User: A tyrosine sits in a loop just beyond a helix of my target, a winged helix-turn-helix transcriptional regulator from Bacteroides. How does my nanobody meet that site?

Target: MFTVIFKRGISIKNDTVNDTVNSKEQEVLNIIKQYPGLNSSKIAGLIGKSVPTAKRYLNSLVKLGLIEFRGAQKTGGYYLV

Starting nanobody: QVQLQESGGGLVQPGGSLRLSCSASGSGFIFARMGWYRQALGKQRELVANIYDLGTTNYIDSVKGRFTISRDNAKNMVYLQMNSLKPEDTAVYFCNALAFRYGSSSPPEDYWGQGTQVTVSS

Predicted structure:
């Protein structure tokens, strides 16, 4: 397995990133691109999943280095890196 | 404030079709999920179909293959195309939306329309 293929798959330009990121994680990325600063409960509502499920997707994207949480727990939210 | 306004109800014969529309208004609001519930006389309100901002749809089993939900996010409209209507579909149909104001700390909340009557009778 080549690291180049994996790194190409995490590109989010022109929606080509979905080669490495599953379809639900891609939906979350698109939401954060359109609406920076949403918390996990609002993202869960937009994707039609439970808050714990949405947090799993968000944590995966954080580990990939694609998003980060900014601000305090109650008033903060997710942004693209 | 969010307001939902339904239209398109009416009287139709069995086997007929109707198209329901719902307009959502609310400056600065995001409508994460929109949908339709129905309430027949003497019964509790039940989900019919819903659709998320990104297009995921859900239907109750009794309407699958006959009803189609769609939305226009630019206009904040949701539609229910109802085909092959049966007397059992007779009910008041309510538009519903799960919505929140962008930039607010408040959680998403459900909003409801006034309802539109659908009557399927020979």

Model: Every structure and outcome here is computed rather than measured. Numbering each chain sequentially, that tyrosine is the target's Y35, and the binder's I30 and Y102 rest against it. The binder's CDR2 lies by target E27, I31, L46 and G48, while CDR3 covers L38 and K42. Each candidate is compared with the template, the best design so far, and only improvements carry forward.

User: The binder's S106, in CDR3, hydrogen-bonds through its backbone to target K42. Following S106W, how does the binder compare?

Model: It is predicted to bind comparably, so the template stays. W106 keeps that bond, which needs no particular side chain, and the ring finds no partner.

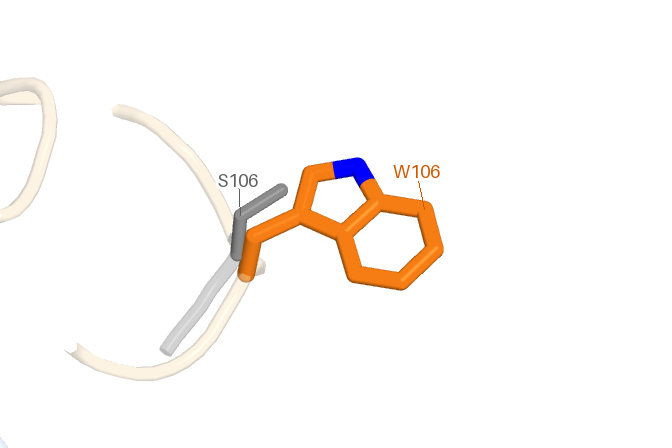
S106W, with no target residue close enough to draw; close-ups show old side chains gray, new ones orange and target residues blue. Throughout, dashed lines are the polar contacts of just the one model drawn; the description keeps to bonds found in a majority of the models.

User: D53 in CDR2 lies against target L46. Does D53F improve binding?

Model: Yes, in the prediction, and this becomes the template. F53 keeps L46 and also reaches Y35. An aromatic ring probably suits these greasy neighbors better than a carboxylate, which is costly to shield from water.

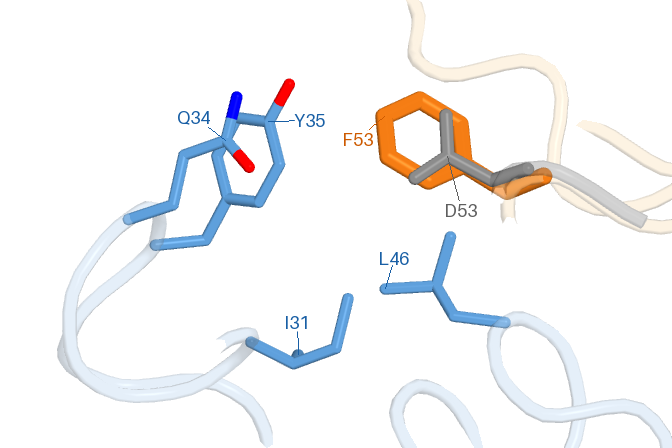
D53F beside target I31, Q34, Y35 and L46.

User: I30 in CDR1 touches target Y35. Is the I30F variant a stronger or weaker binder?

Model: Much weaker, as modelled. F30 touches both Y35 and L46, and the binder's L54 gains I47, but F53 loses Y35. The larger side chain may compete with its neighbor for space.

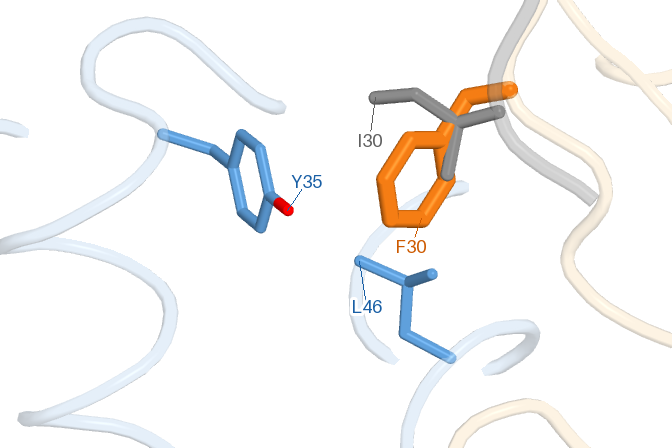
I30F beside target Y35 and L46.

User: F100 in CDR3 nestles against target L38, K42 and L46. Is F100S harmful or helpful to the complex?

Model: It is predicted to be very harmful. The binder can no longer be placed reliably on the target. Serine is probably too small and polar to cover the two leucines and the lysine's hydrocarbon stem.

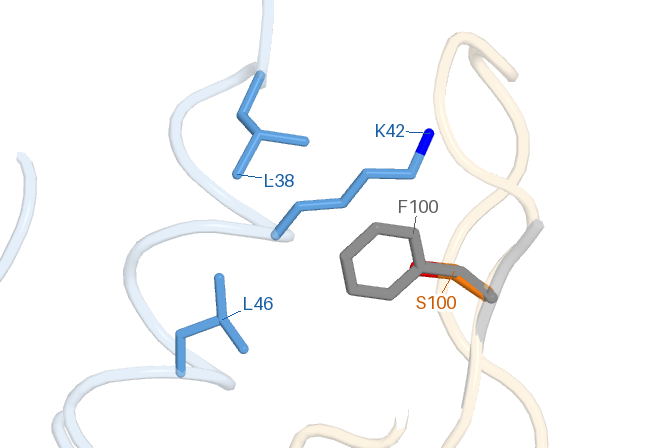
F100S with target L38, K42 and L46.

User: Should I prioritize F100E, at that same spot by L38, K42 and L46?

Model: No, predicted binding falls steeply, and no dependable arrangement emerges. Glutamate could in principle pair with K42, but that apparently cannot replace the ring's nonpolar surface.

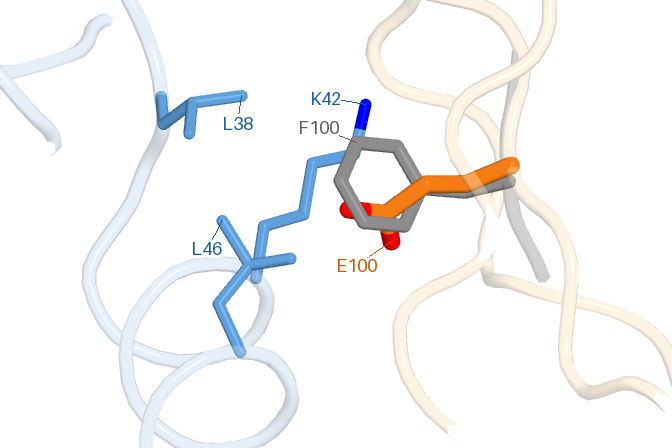
F100E with target L38, K42 and L46.

User: The template's F53 contacts target Y35 and L46. How does the binder compare after F53G?

Model: It is expected to bind far worse. G53 only grazes L46 and loses Y35. Removing the side chain likely leaves a gap, and glycine may loosen the loop too.

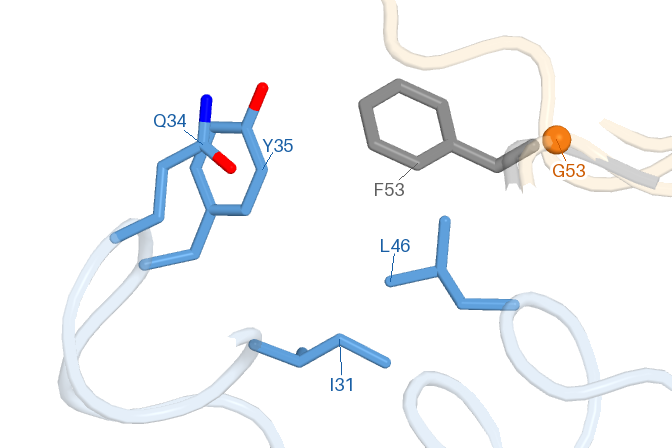
F53G near target I31, Q34, Y35 and L46.

User: A32 in CDR1 sits against target G45 and L46, and F100 against L38, K42 and L46. Does A32F/F100K improve binding?

Model: No, it makes predicted binding much worse, and the binder's placement is uncertain. Losing F100 could be enough, given the earlier candidates, so A32F cannot be judged separately.

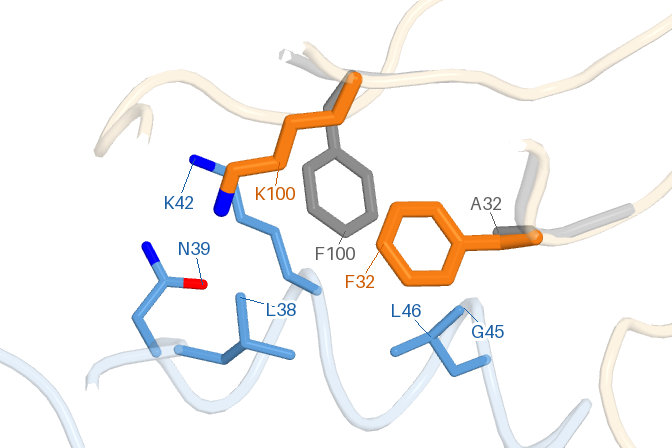
A32F/F100K laid onto the earlier design's pose, with target L38, K42, G45 and L46.

User: T56 in CDR2 just brushes target K24, and P108 in CDR3 leans on K42. Is T56R/P108M stronger or weaker?

Model: Much stronger by prediction, and both changes enter the template. R56 hydrogen-bonds to the backbone of target G48, despite the like charge of K49 nearby, and M108 stays against K42. The binder's L54 also gains I47, and S105 gains T75. The new bond and methionine's flexible, nonpolar side chain may each help, but the credit cannot be divided.

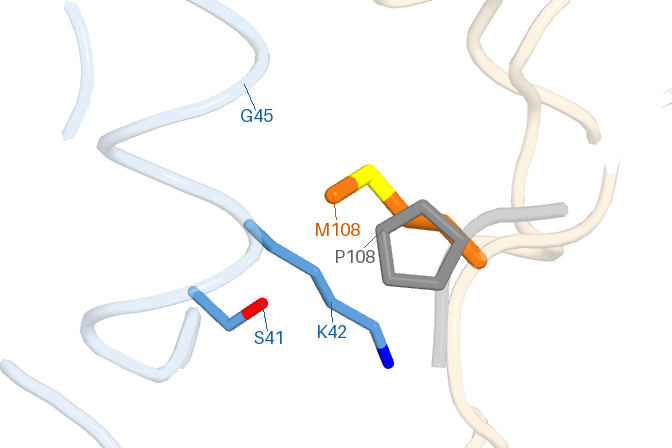
P108M beside target S41, K42 and G45.

User: Is F100N, replacing the ring that meets target L38, K42 and L46, harmful or helpful?

Model: Very harmful in the model, with no trustworthy position for the binder. A neutral amide fails as serine and glutamate do, suggesting that the trouble is the missing hydrophobic bulk rather than charge alone.

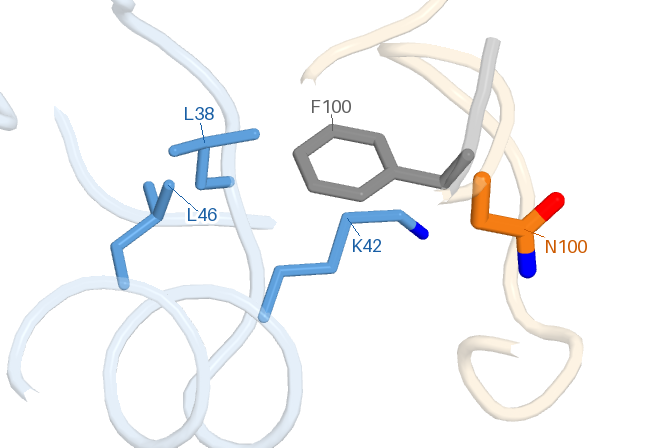
F100N with target L38, K42 and L46.

User: S105 in CDR3 now touches target T75. Should I prioritize S105A?

Model: There is no particular reason to, since predicted binding is about unchanged. A105 still meets T75, so the serine hydroxyl seems dispensable. The template keeps S105.

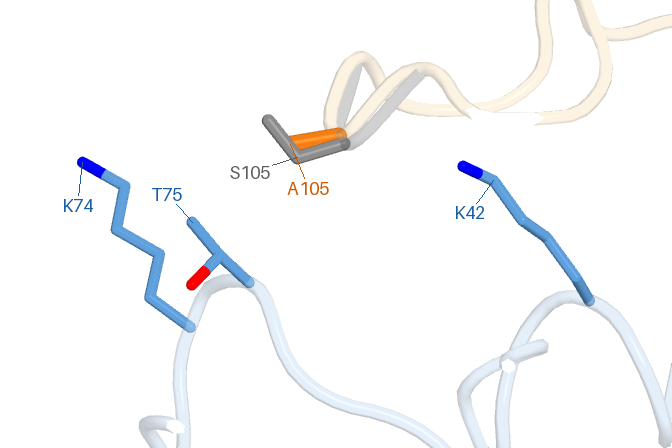
S105A near target K42, K74 and T75.

User: Following I30W, at the binder position resting on target Y35, how does binding compare?

Model: It is computed to be far worse. W30 still touches Y35, so the contacts alone don't explain the drop. As with phenylalanine, a large flat ring may fit poorly where the compact isoleucine sits.

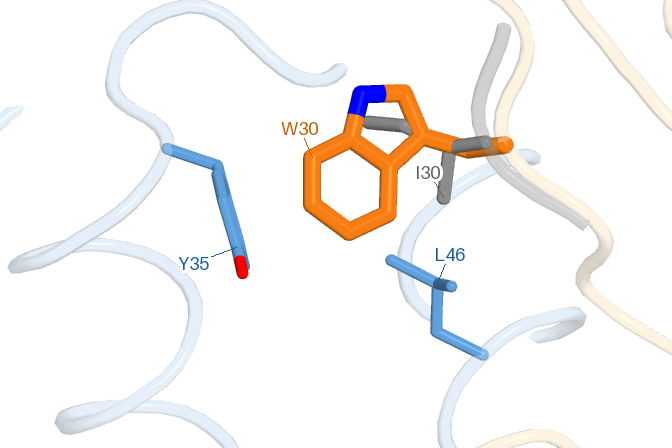
I30W beside target Y35 and L46.

User: R56 bonds to the backbone of target G48 and lies near K49. Does R56E improve binding?

Model: No, it is predicted to be roughly neutral, and R56 stays. E56 gives up the backbone bond and forms a salt bridge with K49. These may be an even trade, or neither may count for much.

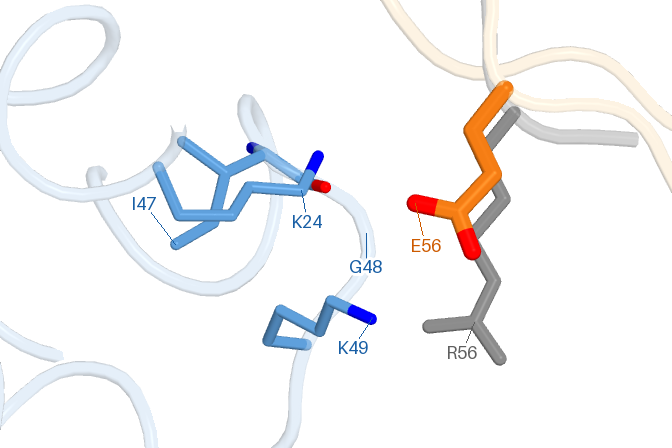
R56E near target K24, I47, G48 and K49.

User: L54 in CDR2 contacts target E27, I31 and I47, with a backbone-to-backbone hydrogen bond to L46. Is L54A stronger or weaker?

Model: Stronger, as predicted, making it the new template. A54 drops E27 and I31 but keeps I47 and the bond. The binder's Y52 gains I47, and F53 forms its own backbone bond with L46. Meanwhile A32 loses G45, F100 loses L46 and S105 loses T75. The smaller side chain probably lets CDR2 settle closer to the end of the target's helix.

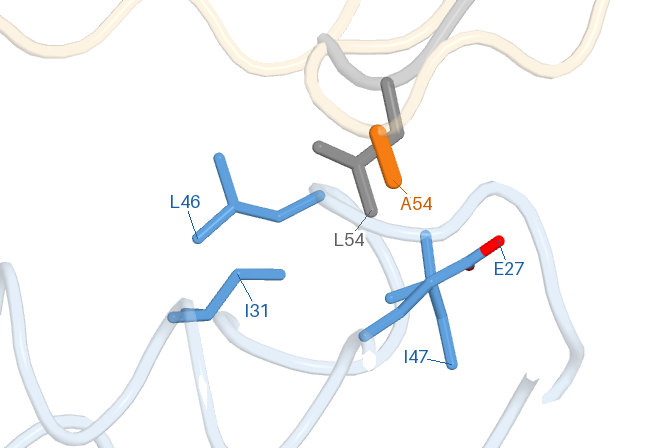
L54A near target E27, I31, L46 and I47.

User: I30 still rests on target Y35. On this template, is I30F harmful or helpful?

Model: Again very harmful in the prediction. F30 touches Y35 and L46, and the binder's A32 and A54 pick up G45 and E27, but F53 loses its contact with target I31. On both templates, a ring here seems to disturb F53.

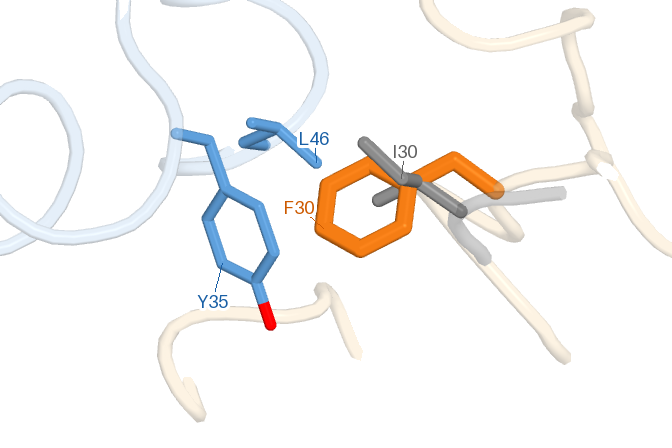
I30F beside target Y35 and L46.

User: S105 now only skims target K42 and K74. Should I prioritize S105T?

Model: Not particularly; expected binding is about the same, so the template stands. T105 reaches T75 without evident benefit. Serine, alanine and threonine all seem acceptable here.

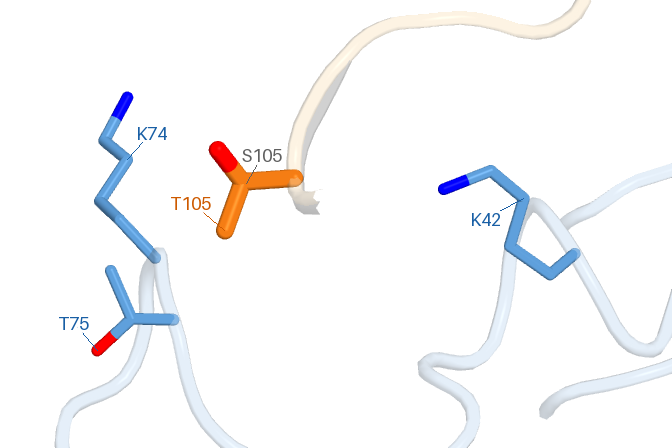
S105T near target K42, K74 and T75.

User: I30 touches target Y35, while Y102 in CDR3 lies along Y35, P36 and L38 and hydrogen-bonds to the P36 backbone. How does the binder compare after I30D/Y102I?

Model: It is predicted to bind far worse. D30 touches and hydrogen-bonds to Y35, but I102 keeps only Y35. The binder's F100 gains Y35 and L46, and R56 gains K49, evidently without compensating. Losing the tyrosine's reach and hydrogen bond may hurt, as may putting a charge at position 30; the two cannot be separated.

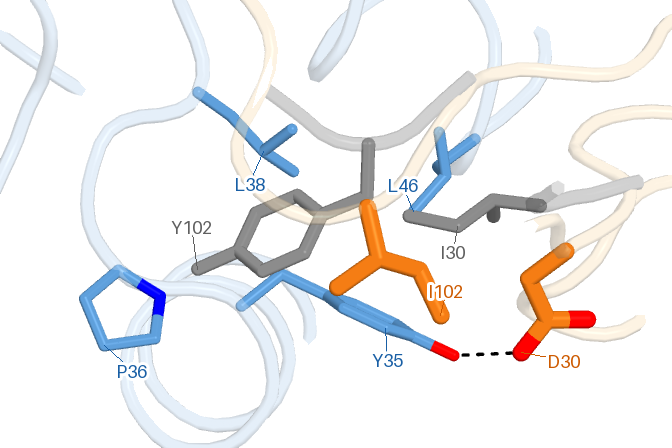
I30D/Y102I with target Y35, P36, L38 and L46.

User: Y52 in CDR2 rests against target I47 and G48. Does Y52K improve binding?

Model: No, it makes modelled binding worse. K52 touches the same residues, but F53 loses I31. A flexible lysine probably supports this stretch of the interface less well than a flat ring.

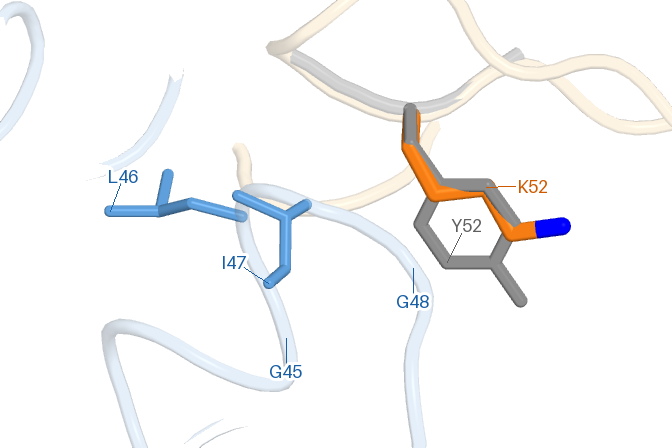
Y52K near target G45, L46, I47 and G48.

User: F100 now contacts target L38 and K42. Is the F100R variant stronger or weaker?

Model: Far weaker by prediction, with no reliable model of the complex. Arginine is large, so size alone seems insufficient. Like the other polar replacements, it presumably cannot supply the ring's nonpolar face, and its charge may repel K42.

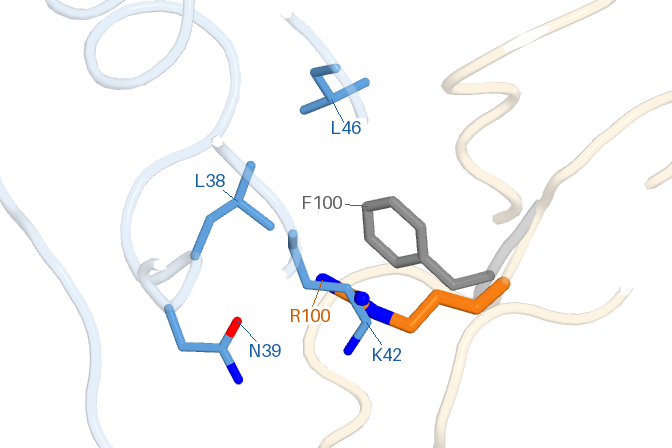
F100R laid onto the earlier design's pose, with target L38, N39, K42 and L46.

User: F53 contacts target I31, Y35 and L46, A54 contacts I47, and both bond backbone to backbone with L46. Is F53I/A54N harmful or helpful?

Model: Very harmful, as computed. I53 makes only glancing contact with Y35 and L46, and N54 hydrogen-bonds to E27, but both backbone bonds are gone. The binder's Y52 loses I47 and R56 no longer rests against G48, though F100 regains L46. CDR2 appears to be pushed out of place, and either change could be responsible.

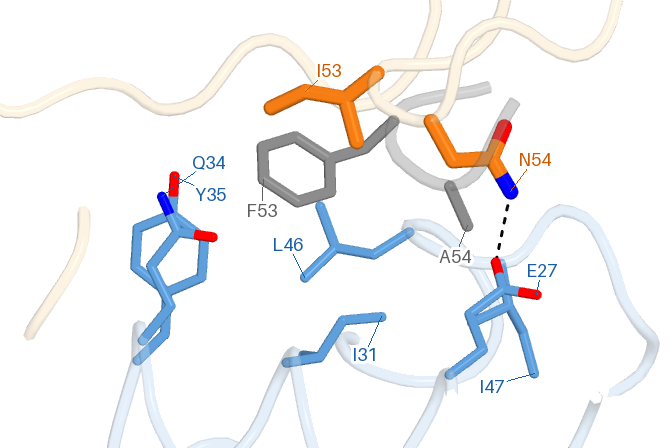
F53I/A54N near target E27, I31, Y35, L46 and I47.

User: Which design is best overall?

Model: The template carrying D53F/L54A/T56R/P108M. It is predicted to bind far better than the starting nanobody, and its interface is modelled with confidence.

Its sequence: QVQLQESGGGLVQPGGSLRLSCSASGSGFIFARMGWYRQALGKQRELVANIYFAGRTNYIDSVKGRFTISRDNAKNMVYLQMNSLKPEDTAVYFCNALAFRYGSSSPMEDYWGQGTQVTVSS

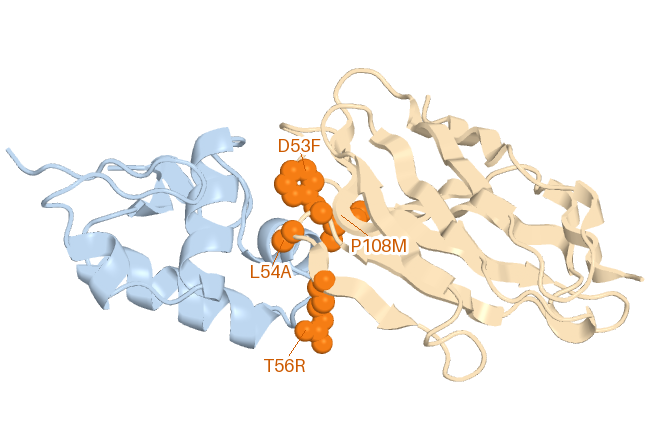
The whole final complex, target pale blue and binder pale orange, with side chains that differ from the start as orange spheres.

User: What does this target want from a binder?

Model: The predictions favor nonpolar cover over the target's I31, Y35, L38, L46 and the stem of K42. On the binder, that means phenylalanine at 100, where every polar or charged replacement fares badly, and phenylalanine at 53, flanked by tyrosine at 52 and a small alanine at 54. This arrangement lets the CDR2 backbone hydrogen-bond to target L46. Position 30 favors the compact isoleucine against Y35.

Y102 looks worth keeping for its bond to target P36, though it is never changed alone. R56 and M108 are favored as a pair, with glutamate doing about as well at 56. Position 105 accepts the small residues tried, and 106 even accepts tryptophan.

The predictions argue against large rings at 30, lysine at 52, glycine at 53, and trading the ring at 100 for a hoped-for charge pair. Extra contacts are no guarantee either, since several candidates gain some while disturbing F53 and are predicted to bind worse.